Mutations in an antibody Fv directed at MJ1081

The target is UPF0047 protein MJ1081 from Methanocaldococcus jannaschii: MLVIKMLFKYQIKTNKREELVDITPYIISAISESKVKDGIAVIYVPHTTAGITINENADPSVKHDIINFLSHLIPKNWNFTHLEGNSDAHIKSSLVGCSQTIIIKDGKPLLGTWQGIFFAEFDGPRRREFYVKIIGDK

Starting Fv, with heavy chain (HC) and light chain (LC) each numbered sequentially: VH: QVQLVQSGAEVKKPGASVKVSCKASGYIFAAYYMHWVRQAPGQGLEWMGYIYPFKGAAKYNEKFRGKATMTSDTSASTAYMELSSLRSDDTAVYYCARLYTNVLGDDYWGQGTTVTVSS VL: DIVMTQSPSTLSASVGDRVTITCKASQDIDDDLAWYQQKPGKAPKLLISDADTLQSGVPSRFSGSGSGTEFTLTISSLQPDDFATYFCQQLLSLPFTFGQGTKLEIK

Predicted structure:
Amino acid sequence: MLVIKMLFKYQIKTNKREELVDITPYIISAISESKVKDGIAVIYVPHTTAGITINENADPSVKHDIINFLSHLIPKNWNFTHLEGNSDAHIKSSLVGCSQTIIIKDGKPLLGTWQGIFFAEFDGPRRREFYVKIIGDK
Amino acid sequence: QVQLVQSGAEVKKPGASVKVSCKASGYIFAAYYMHWVRQAPGQGLEWMGYIYPFKGAAKYNEKFRGKATMTSDTSASTAYMELSSLRSDDTAVYYCARLYTNVLGDDYWGQGTTVTVSS
Amino acid sequence: DIVMTQSPSTLSASVGDRVTITCKASQDIDDDLAWYQQKPGKAPKLLISDADTLQSGVPSRFSGSGSGTEFTLTISSLQPDDFATYFCQQLLSLPFTFGQGTKLEIK
């Protein structure tokens, strides 16, 4: 009897307060291990100061510009009332969102040539986790 | 135990072409970029480009566009780099490498393939 | 292209010395810089990523610092195994250019 895994938990260590970490290899691996040919994958971050976004992973300057401009747009130092002093991270997490849904086609994530799936860290460095839930077609 | 094993040394005449292979093991080949770096005798390192095996798509340093063609065969876990219209200044050691990303902890390099172009 | 300039080109030093190698970028690369060690006939080996993050298995006498356009690699107490050529590489923007290298020789 074959047991097919449909929920994957991964842990990563972020190295900066704010960064985008290309986690696309984990999604490719999870889909391969699930043996699902067609369906969806939900990538979920159970953290209030991190998120998931999909953008270019070919030239690292793109992710650099995204992080830097978000930091400029939502600065750490503002008249926030949260005592932890990380309201900027909570706001960025809310804007980016904590999940993404990926289409699975022919056993692969359906991504454009240079689309990558990024874990967005807004309050690191930290040990973080994310989940990949795979749901195959009938 | 990630390992990158390259094809053996090549001696070519000017005008010929050469195809260097890089066989990967110990990781999911399709999931990671494979970079090509050259080092001419007594010289430094030059980044040539990479192949993304998942999509079969490459990015090149403009210096090597038209000179190098990077491909991959996912079923064989092998990346290839072909050099066309060889000249004597193409004489170098060519490395394949899986370079550092913040997902990966370390880099991994092939042992290098010496290509000698002489008449 | 972002030009990476290392200095010095050659450095002579004795076992036990503190040595510093400098890498300058032609434009701001934040902290997206790697340092490599290469011994004759061998492939390069990553020492430091993200300007200051020491790689697993690399001795603690190696350290990196800098951001923006100026970066340094420091060896606090030189050992015989450290005589090699060192390269920096920027990893911010394509093409991922290397510095020209610094050869560290025994005095």

All structures and outcomes described here are computed predictions, and none has been confirmed by experiment.

In design 1, HC A57W + LC D31E is a predicted loss for binding. HC Trp57 keeps alanine's contact with target Trp114, adds Ala58 and hydrogen-bonds to the Thr113 backbone, but HC Tyr50 loses its own packing on target Trp114. LC Glu31 gives up aspartate's salt bridge to target Lys16, suggesting that side-chain length matters as well as charge.

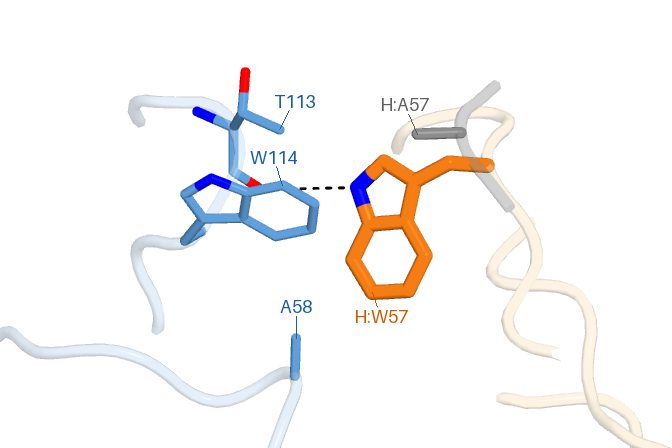
HC A57W near target Ala58, Thr113 and Trp114, with the old side chain gray, the new one orange and target residues blue. Only one of the repeated predictions is pictured each time, with dashes for its possible hydrogen bonds; the description keeps to bonds found in a majority of the models.

Design 2 modifies the parent, still the starting Fv, through HC Y32K + HC Y50D, and predicted affinity falls sharply. In the parent, HC Tyr32 rests on target Pro25, while HC Tyr50 contacts target Trp114 and hydrogen-bonds to the Ala58 backbone. Charged groups probably replace these rings poorly, although the mutant cannot be placed reliably on the target.

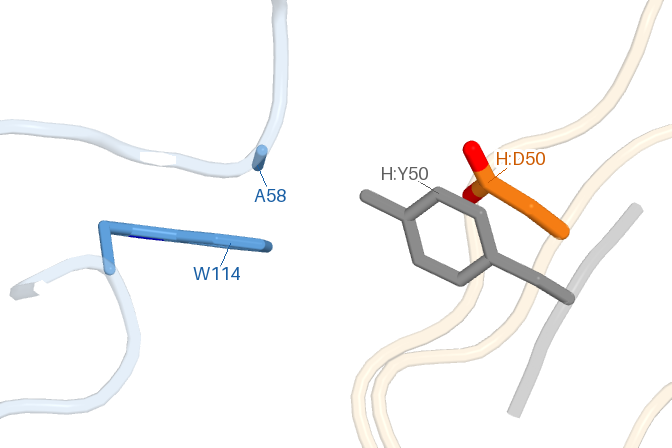
HC Y50D with target Ala58 and Trp114.

What HC A31Y + LC L92F produces in design 3 is weaker predicted binding. HC Tyr31 retains alanine's contacts with target Pro25 and Ile28 and extends to Ser29, which HC Ile28 no longer touches. LC Phe92 keeps the backbone hydrogen bond to target Ser61 and the packing on His64, but loses the packing on Ser61. The ring at HC 31 may crowd its neighbor.

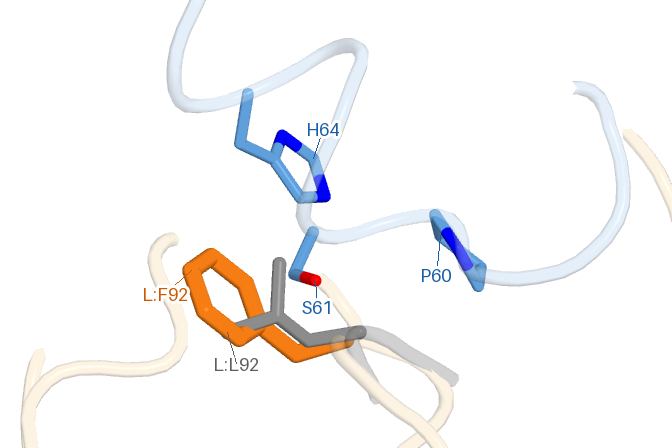
LC L92F with target Pro60, Ser61 and His64.

By the model's reckoning, design 4, LC D30L + LC L92T, is a weaker binder than the parent. LC Leu30 touches target His64 but cannot form aspartate's hydrogen bond to it. LC Thr92 supplies such a bond while surrendering leucine's packing on target Ser61 and His64, so exchanging the polar and nonpolar roles appears unfavorable.

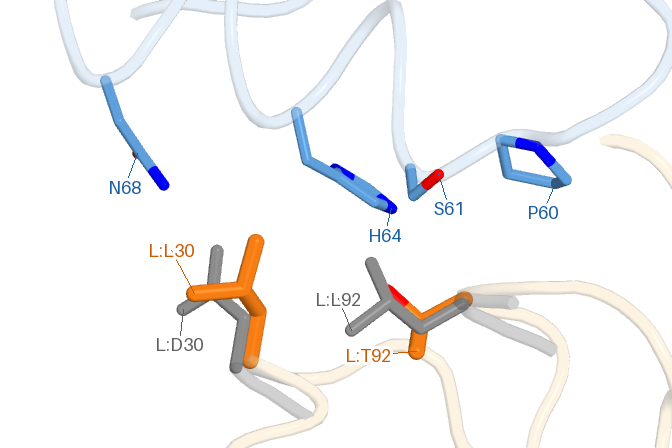
LC D30L + LC L92T with target Ser61, His64 and Asn68.

When HC A31W + HC K59W is introduced in design 5, predicted binding declines steeply. The parent's HC Ala31 sits against target Pro25 and Ile28, and HC Lys59 lies along target Trp114. Either site may lack room for an indole, but no dependable complex is available to show this.

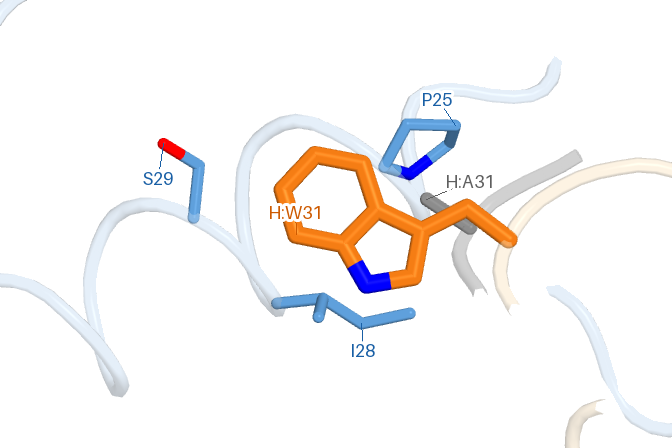
HC A31W with target Pro25, Ile28 and Ser29.

Design 6, HC N102L + LC L92Y, is predicted to enhance affinity over the parent. In CDR-H3, HC Leu102 gives up hydrogen bonds to target Glu19 and the Leu20 backbone, and packs against Asn15 as well as Val21. In CDR-L3, LC Tyr92 keeps the backbone bond to target Ser61 and the packing on His64, and its backbone now also bonds to His64. LC Asp30 gains a salt bridge to target Lys16. Both mutations carry forward into the new parent.

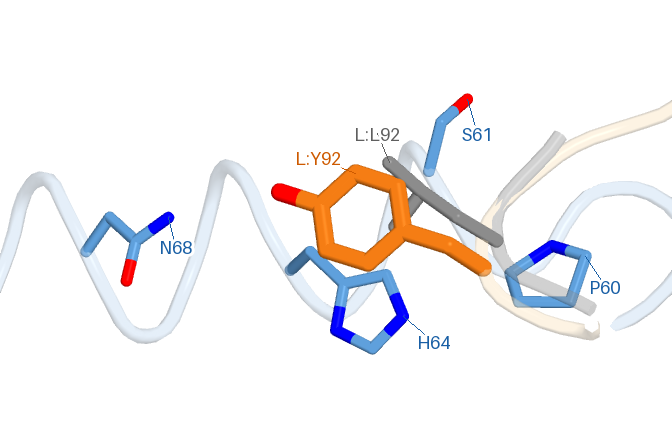
LC L92Y with target Ser61, His64 and Asn68.

In design 7, HC Y50W + HC A57R is a large predicted loss for binding. HC Trp50 touches target Ala58 but lacks tyrosine's hydrogen bond to that backbone and its contact with Trp114. HC Arg57 spans target Thr113 and Trp114, where alanine meets only the latter, and HC Tyr52 loses contact with that tryptophan. The larger side chains seem to disrupt the CDR-H2 cluster around it.

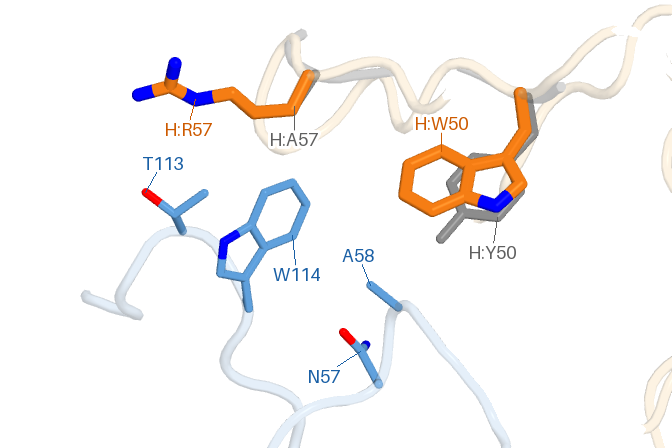
HC Y50W + HC A57R with target Ala58, Thr113 and Trp114.

Design 8 alters the parent through HC L102N + LC Y92F, and computed affinity holds about steady. HC Asn102 trades leucine's packing for a hydrogen bond to target Glu19, while LC Phe92 still covers target His64 without bonding to it. This design differs from the start only by LC L92F, which suggests that a ring there is useful and that HC A31Y is the liability in design 3. The parent is retained.

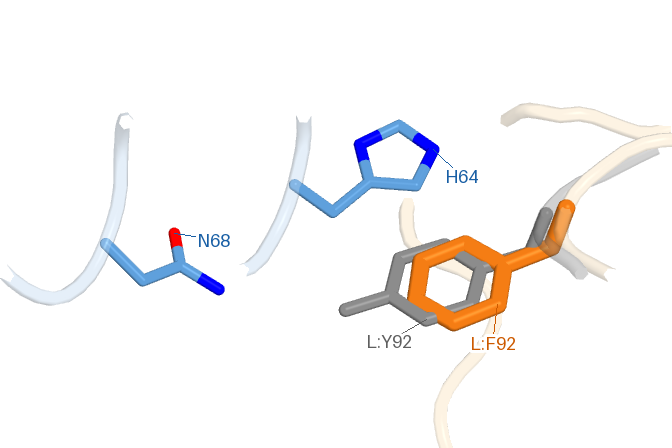
LC Y92F with target His64 and Asn68.

In design 9, HC Y33K + HC L102N produces tighter predicted binding. HC Lys33 keeps tyrosine's hydrogen bond to the target Asn57 backbone but not the one to its side chain. HC Asn102 bonds to target Asn15 in place of leucine's packing, and HC Phe54 gains contact with target Leu111. A flexible amine may suit the backbone carbonyl, though neither mutation is tested alone. The new parent is the starting Fv with HC Y33K + LC L92Y.

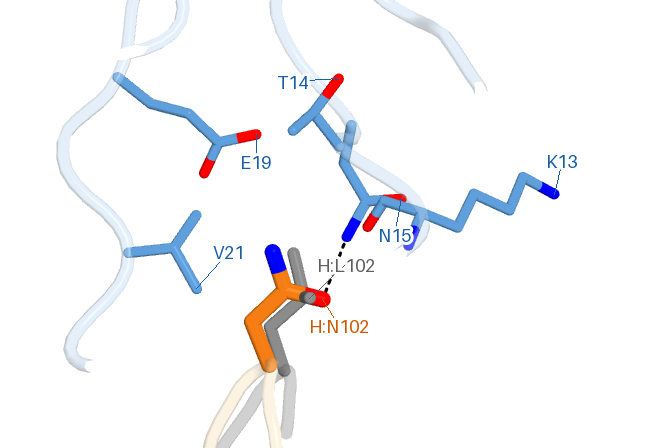
HC L102N with target Asn15, Glu19 and Val21.

The model rates design 10, HC V103I + LC L91Q, about as good a binder as the parent. HC Ile103 adds target Pro25 to valine's contact with Tyr26, while LC Gln91, like leucine, only grazes target Pro60. HC Phe54 loses target Leu111, so small changes may cancel. Neither mutation is kept.

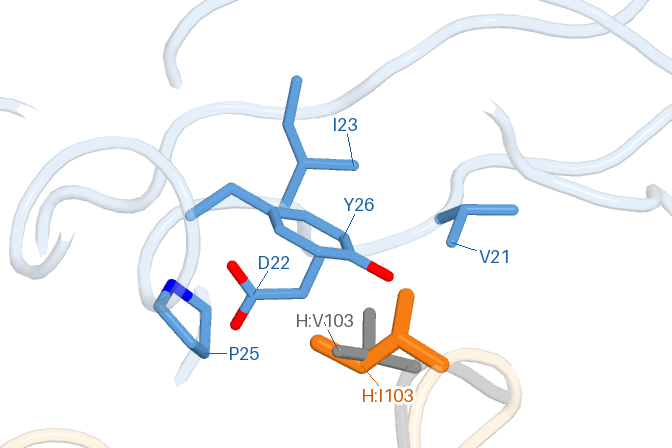
HC V103I with target Val21, Pro25 and Tyr26.

When HC I28T + LC Y92L is introduced in design 11, modelled binding declines. HC Thr28 replaces packing on target Ser29 with a hydrogen bond. LC Leu92 preserves tyrosine's direct contacts, yet LC Asp30 loses its salt bridge to target Lys16 and LC Asp32 its hydrogen bond to target His64. The tyrosine may help position these CDR-L1 aspartates.

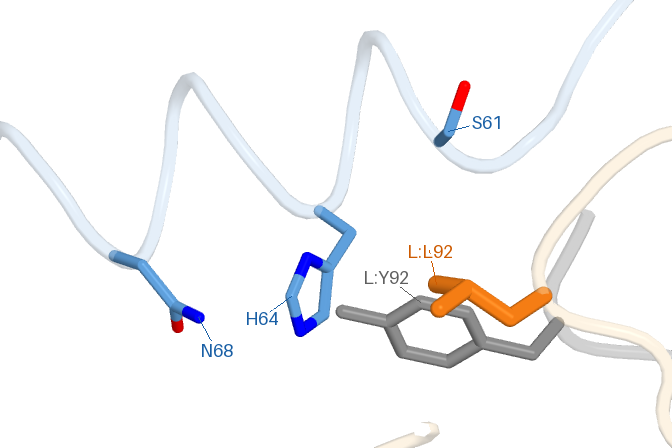
LC Y92L with target Ser61, His64 and Asn68.

Design 12, HC A31F + LC D31E, is predicted to reduce affinity relative to the parent. HC Phe31 reaches only the target residues that alanine already touches, while HC Ile28 and HC Tyr32 lose target Ser29 and Pro25, respectively. LC Glu31 again fails to keep the salt bridge to target Lys16. Either mutation could account for the decline.

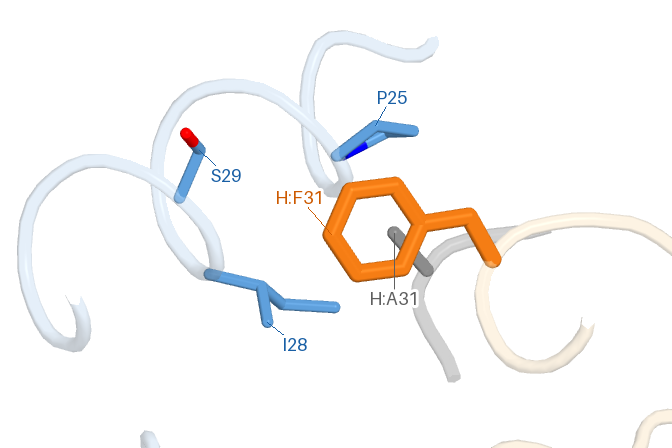
HC A31F with target Pro25, Ile28 and Ser29.

In design 13, LC D32P + LC D50T is predicted to be roughly binding-neutral. LC Pro32 forfeits a salt bridge to target Lys16 and a hydrogen bond to His64, and LC Thr50 loses a marginal contact with target Asn15. The contacts do not explain why these losses are tolerated, and the parent stays unchanged.

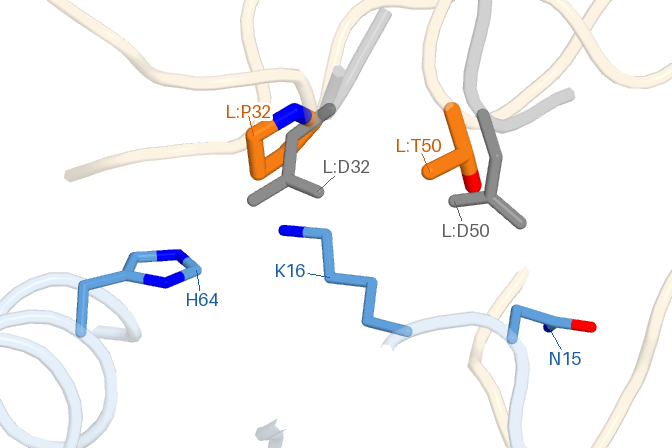
LC D32P + LC D50T with target Asn15, Lys16 and His64.

Design 14 changes the parent through HC F54Y + HC V103W, and predicted affinity falls. HC Tyr54 gains target Lys108 and a hydrogen bond to the Pro109 backbone but leaves Leu111. HC Trp103 lies on target Asp22 and Pro25 instead of Tyr26, which HC Leu104 now contacts, and LC Asp30 loses its salt bridge. The new contacts apparently do not repay this rearrangement.

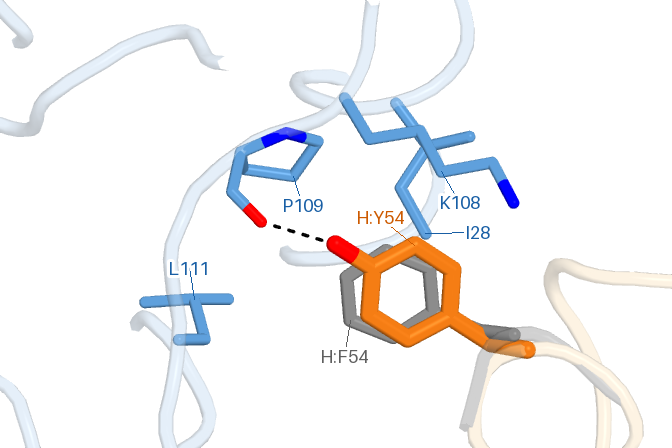
HC F54Y with target Ile28, Lys108, Pro109 and Leu111.

What HC Y32R + LC D50Q yields in design 15 is essentially unaltered predicted binding. HC Arg32 only brushes target Pro25, on which tyrosine rests, whereas LC Gln50 turns a marginal contact with target Asn15 into a hydrogen bond. This bond and added CDR-H3 packing may offset the lost ring. The mutations are not carried forward.

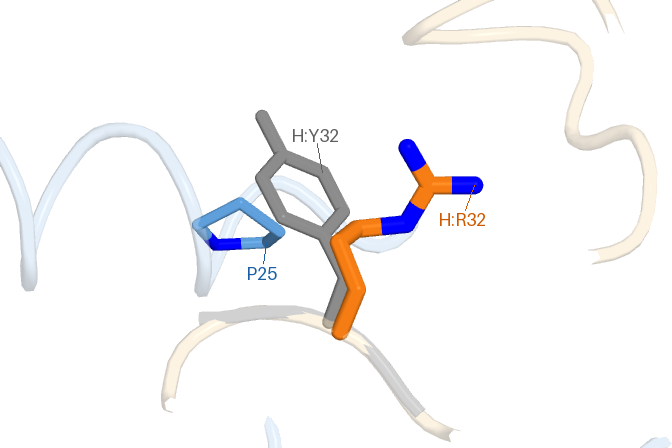
HC Y32R with target Pro25.

By the model's estimate, design 16, HC K55L + LC Y92L, binds more weakly than the parent. HC Leu55 contacts target Trp114 but abandons lysine's hydrogen bond to the Leu111 backbone and its packing on Thr113. LC Leu92 keeps its direct contacts, but LC Asp30 and LC Asp32 lose the same polar interactions as in design 11, again suggesting an indirect role for tyrosine.

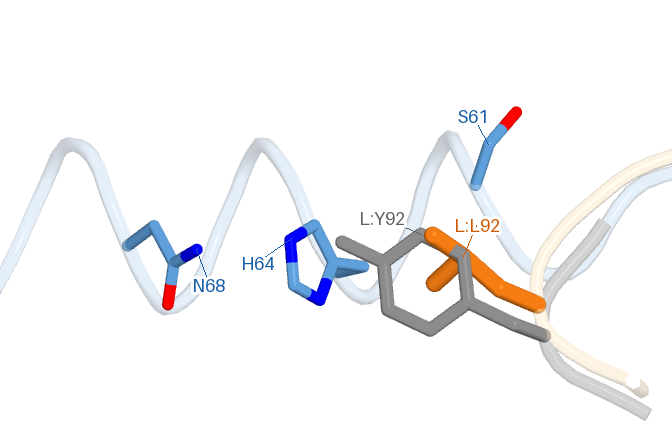
LC Y92L with target Ser61, His64 and Asn68.

When HC A31Y + LC Y92F enters the parent in design 17, predicted binding declines. HC Tyr31 again takes over target Ser29 from HC Ile28. LC Phe92 holds target Ser61 and His64, although LC Asp30 loses its salt bridge. Since phenylalanine is tolerated in design 8, bulk at HC 31 is the likelier cause.

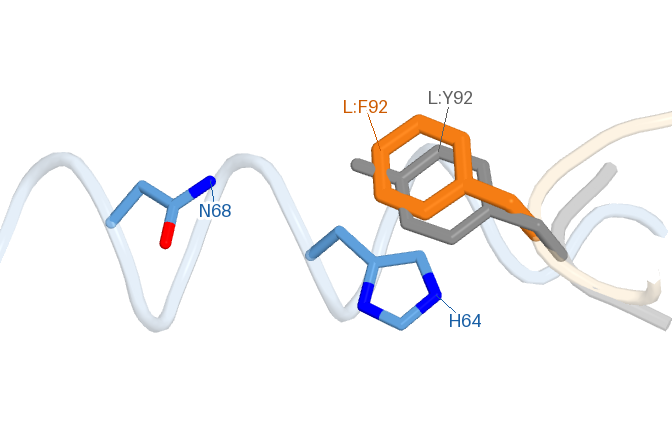
LC Y92F with target His64 and Asn68.

Design 18, HC A30I + HC N102L, is predicted to enhance affinity slightly over the parent. HC Ile30 reaches target Ile28, a hydrophobic pairing where alanine makes no stable contact. HC Leu102 packs against target Asn15 instead of hydrogen-bonding to it. The added nonpolar contact plausibly helps, though the two effects are not separated. Both mutations are kept.

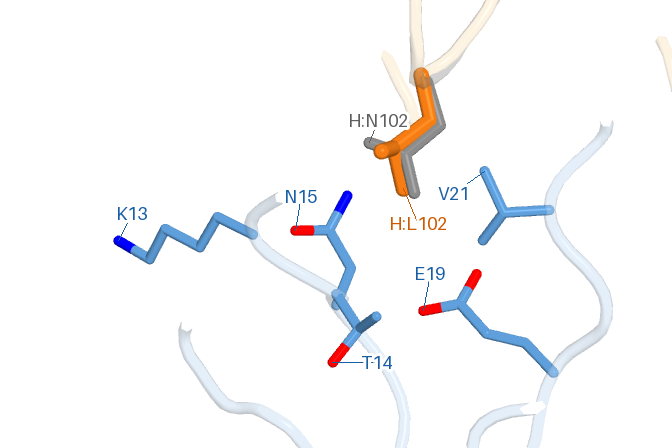
HC N102L with target Asn15, Glu19 and Val21.

The best design overall is design 18, which carries HC A30I + HC Y33K + HC N102L + LC L92Y and is predicted to bind far better than the start, with a confidently modelled interface: VH: QVQLVQSGAEVKKPGASVKVSCKASGYIFIAYKMHWVRQAPGQGLEWMGYIYPFKGAAKYNEKFRGKATMTSDTSASTAYMELSSLRSDDTAVYYCARLYTLVLGDDYWGQGTTVTVSS VL: DIVMTQSPSTLSASVGDRVTITCKASQDIDDDLAWYQQKPGKAPKLLISDADTLQSGVPSRFSGSGSGTEFTLTISSLQPDDFATYFCQQLYSLPFTFGQGTKLEIK

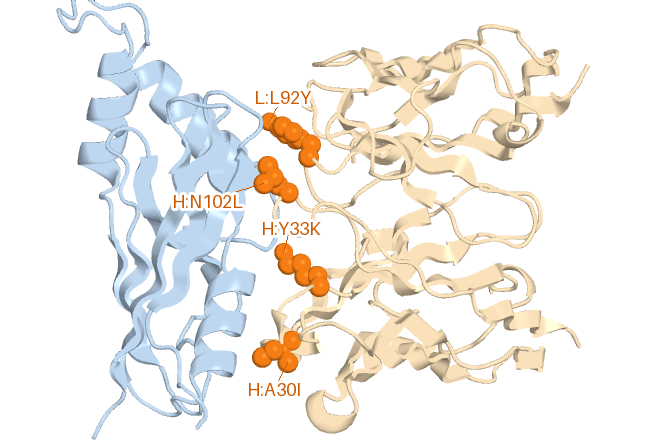
The whole final complex, with the target pale blue, the binder pale orange and side chains that differ from the start as orange spheres.

On the target helix bearing Pro25, Ile28 and Ser29, the predictions favor a small alanine at HC 31, with isoleucines nearby at HC 28 and HC 30. Around target Trp114, they favor keeping HC Tyr50, Tyr52, Ala57 and Lys59, with HC Phe54 on the adjoining hydrophobic patch. Target backbone at Asn57, Ala58 and Leu111 appears best served by the hydrogen-bond donors HC Lys33, Tyr50 and Lys55. HC 102 accepts leucine or asparagine, and HC 103 valine or isoleucine. Target His64 is best matched by a ring at LC 92, and target Lys16 by aspartates at LC 30 and LC 31, whereas LC Asp32 appears replaceable.

The predictions disfavor aromatic residues at HC 31, bulky substitutions around target Trp114, replacement of HC Tyr50, glutamate at LC 31 and loss of the ring at LC 92. Because mutations come in pairs, these preferences are inferences, but together they favor adding contacts only where neighboring residues can keep their own.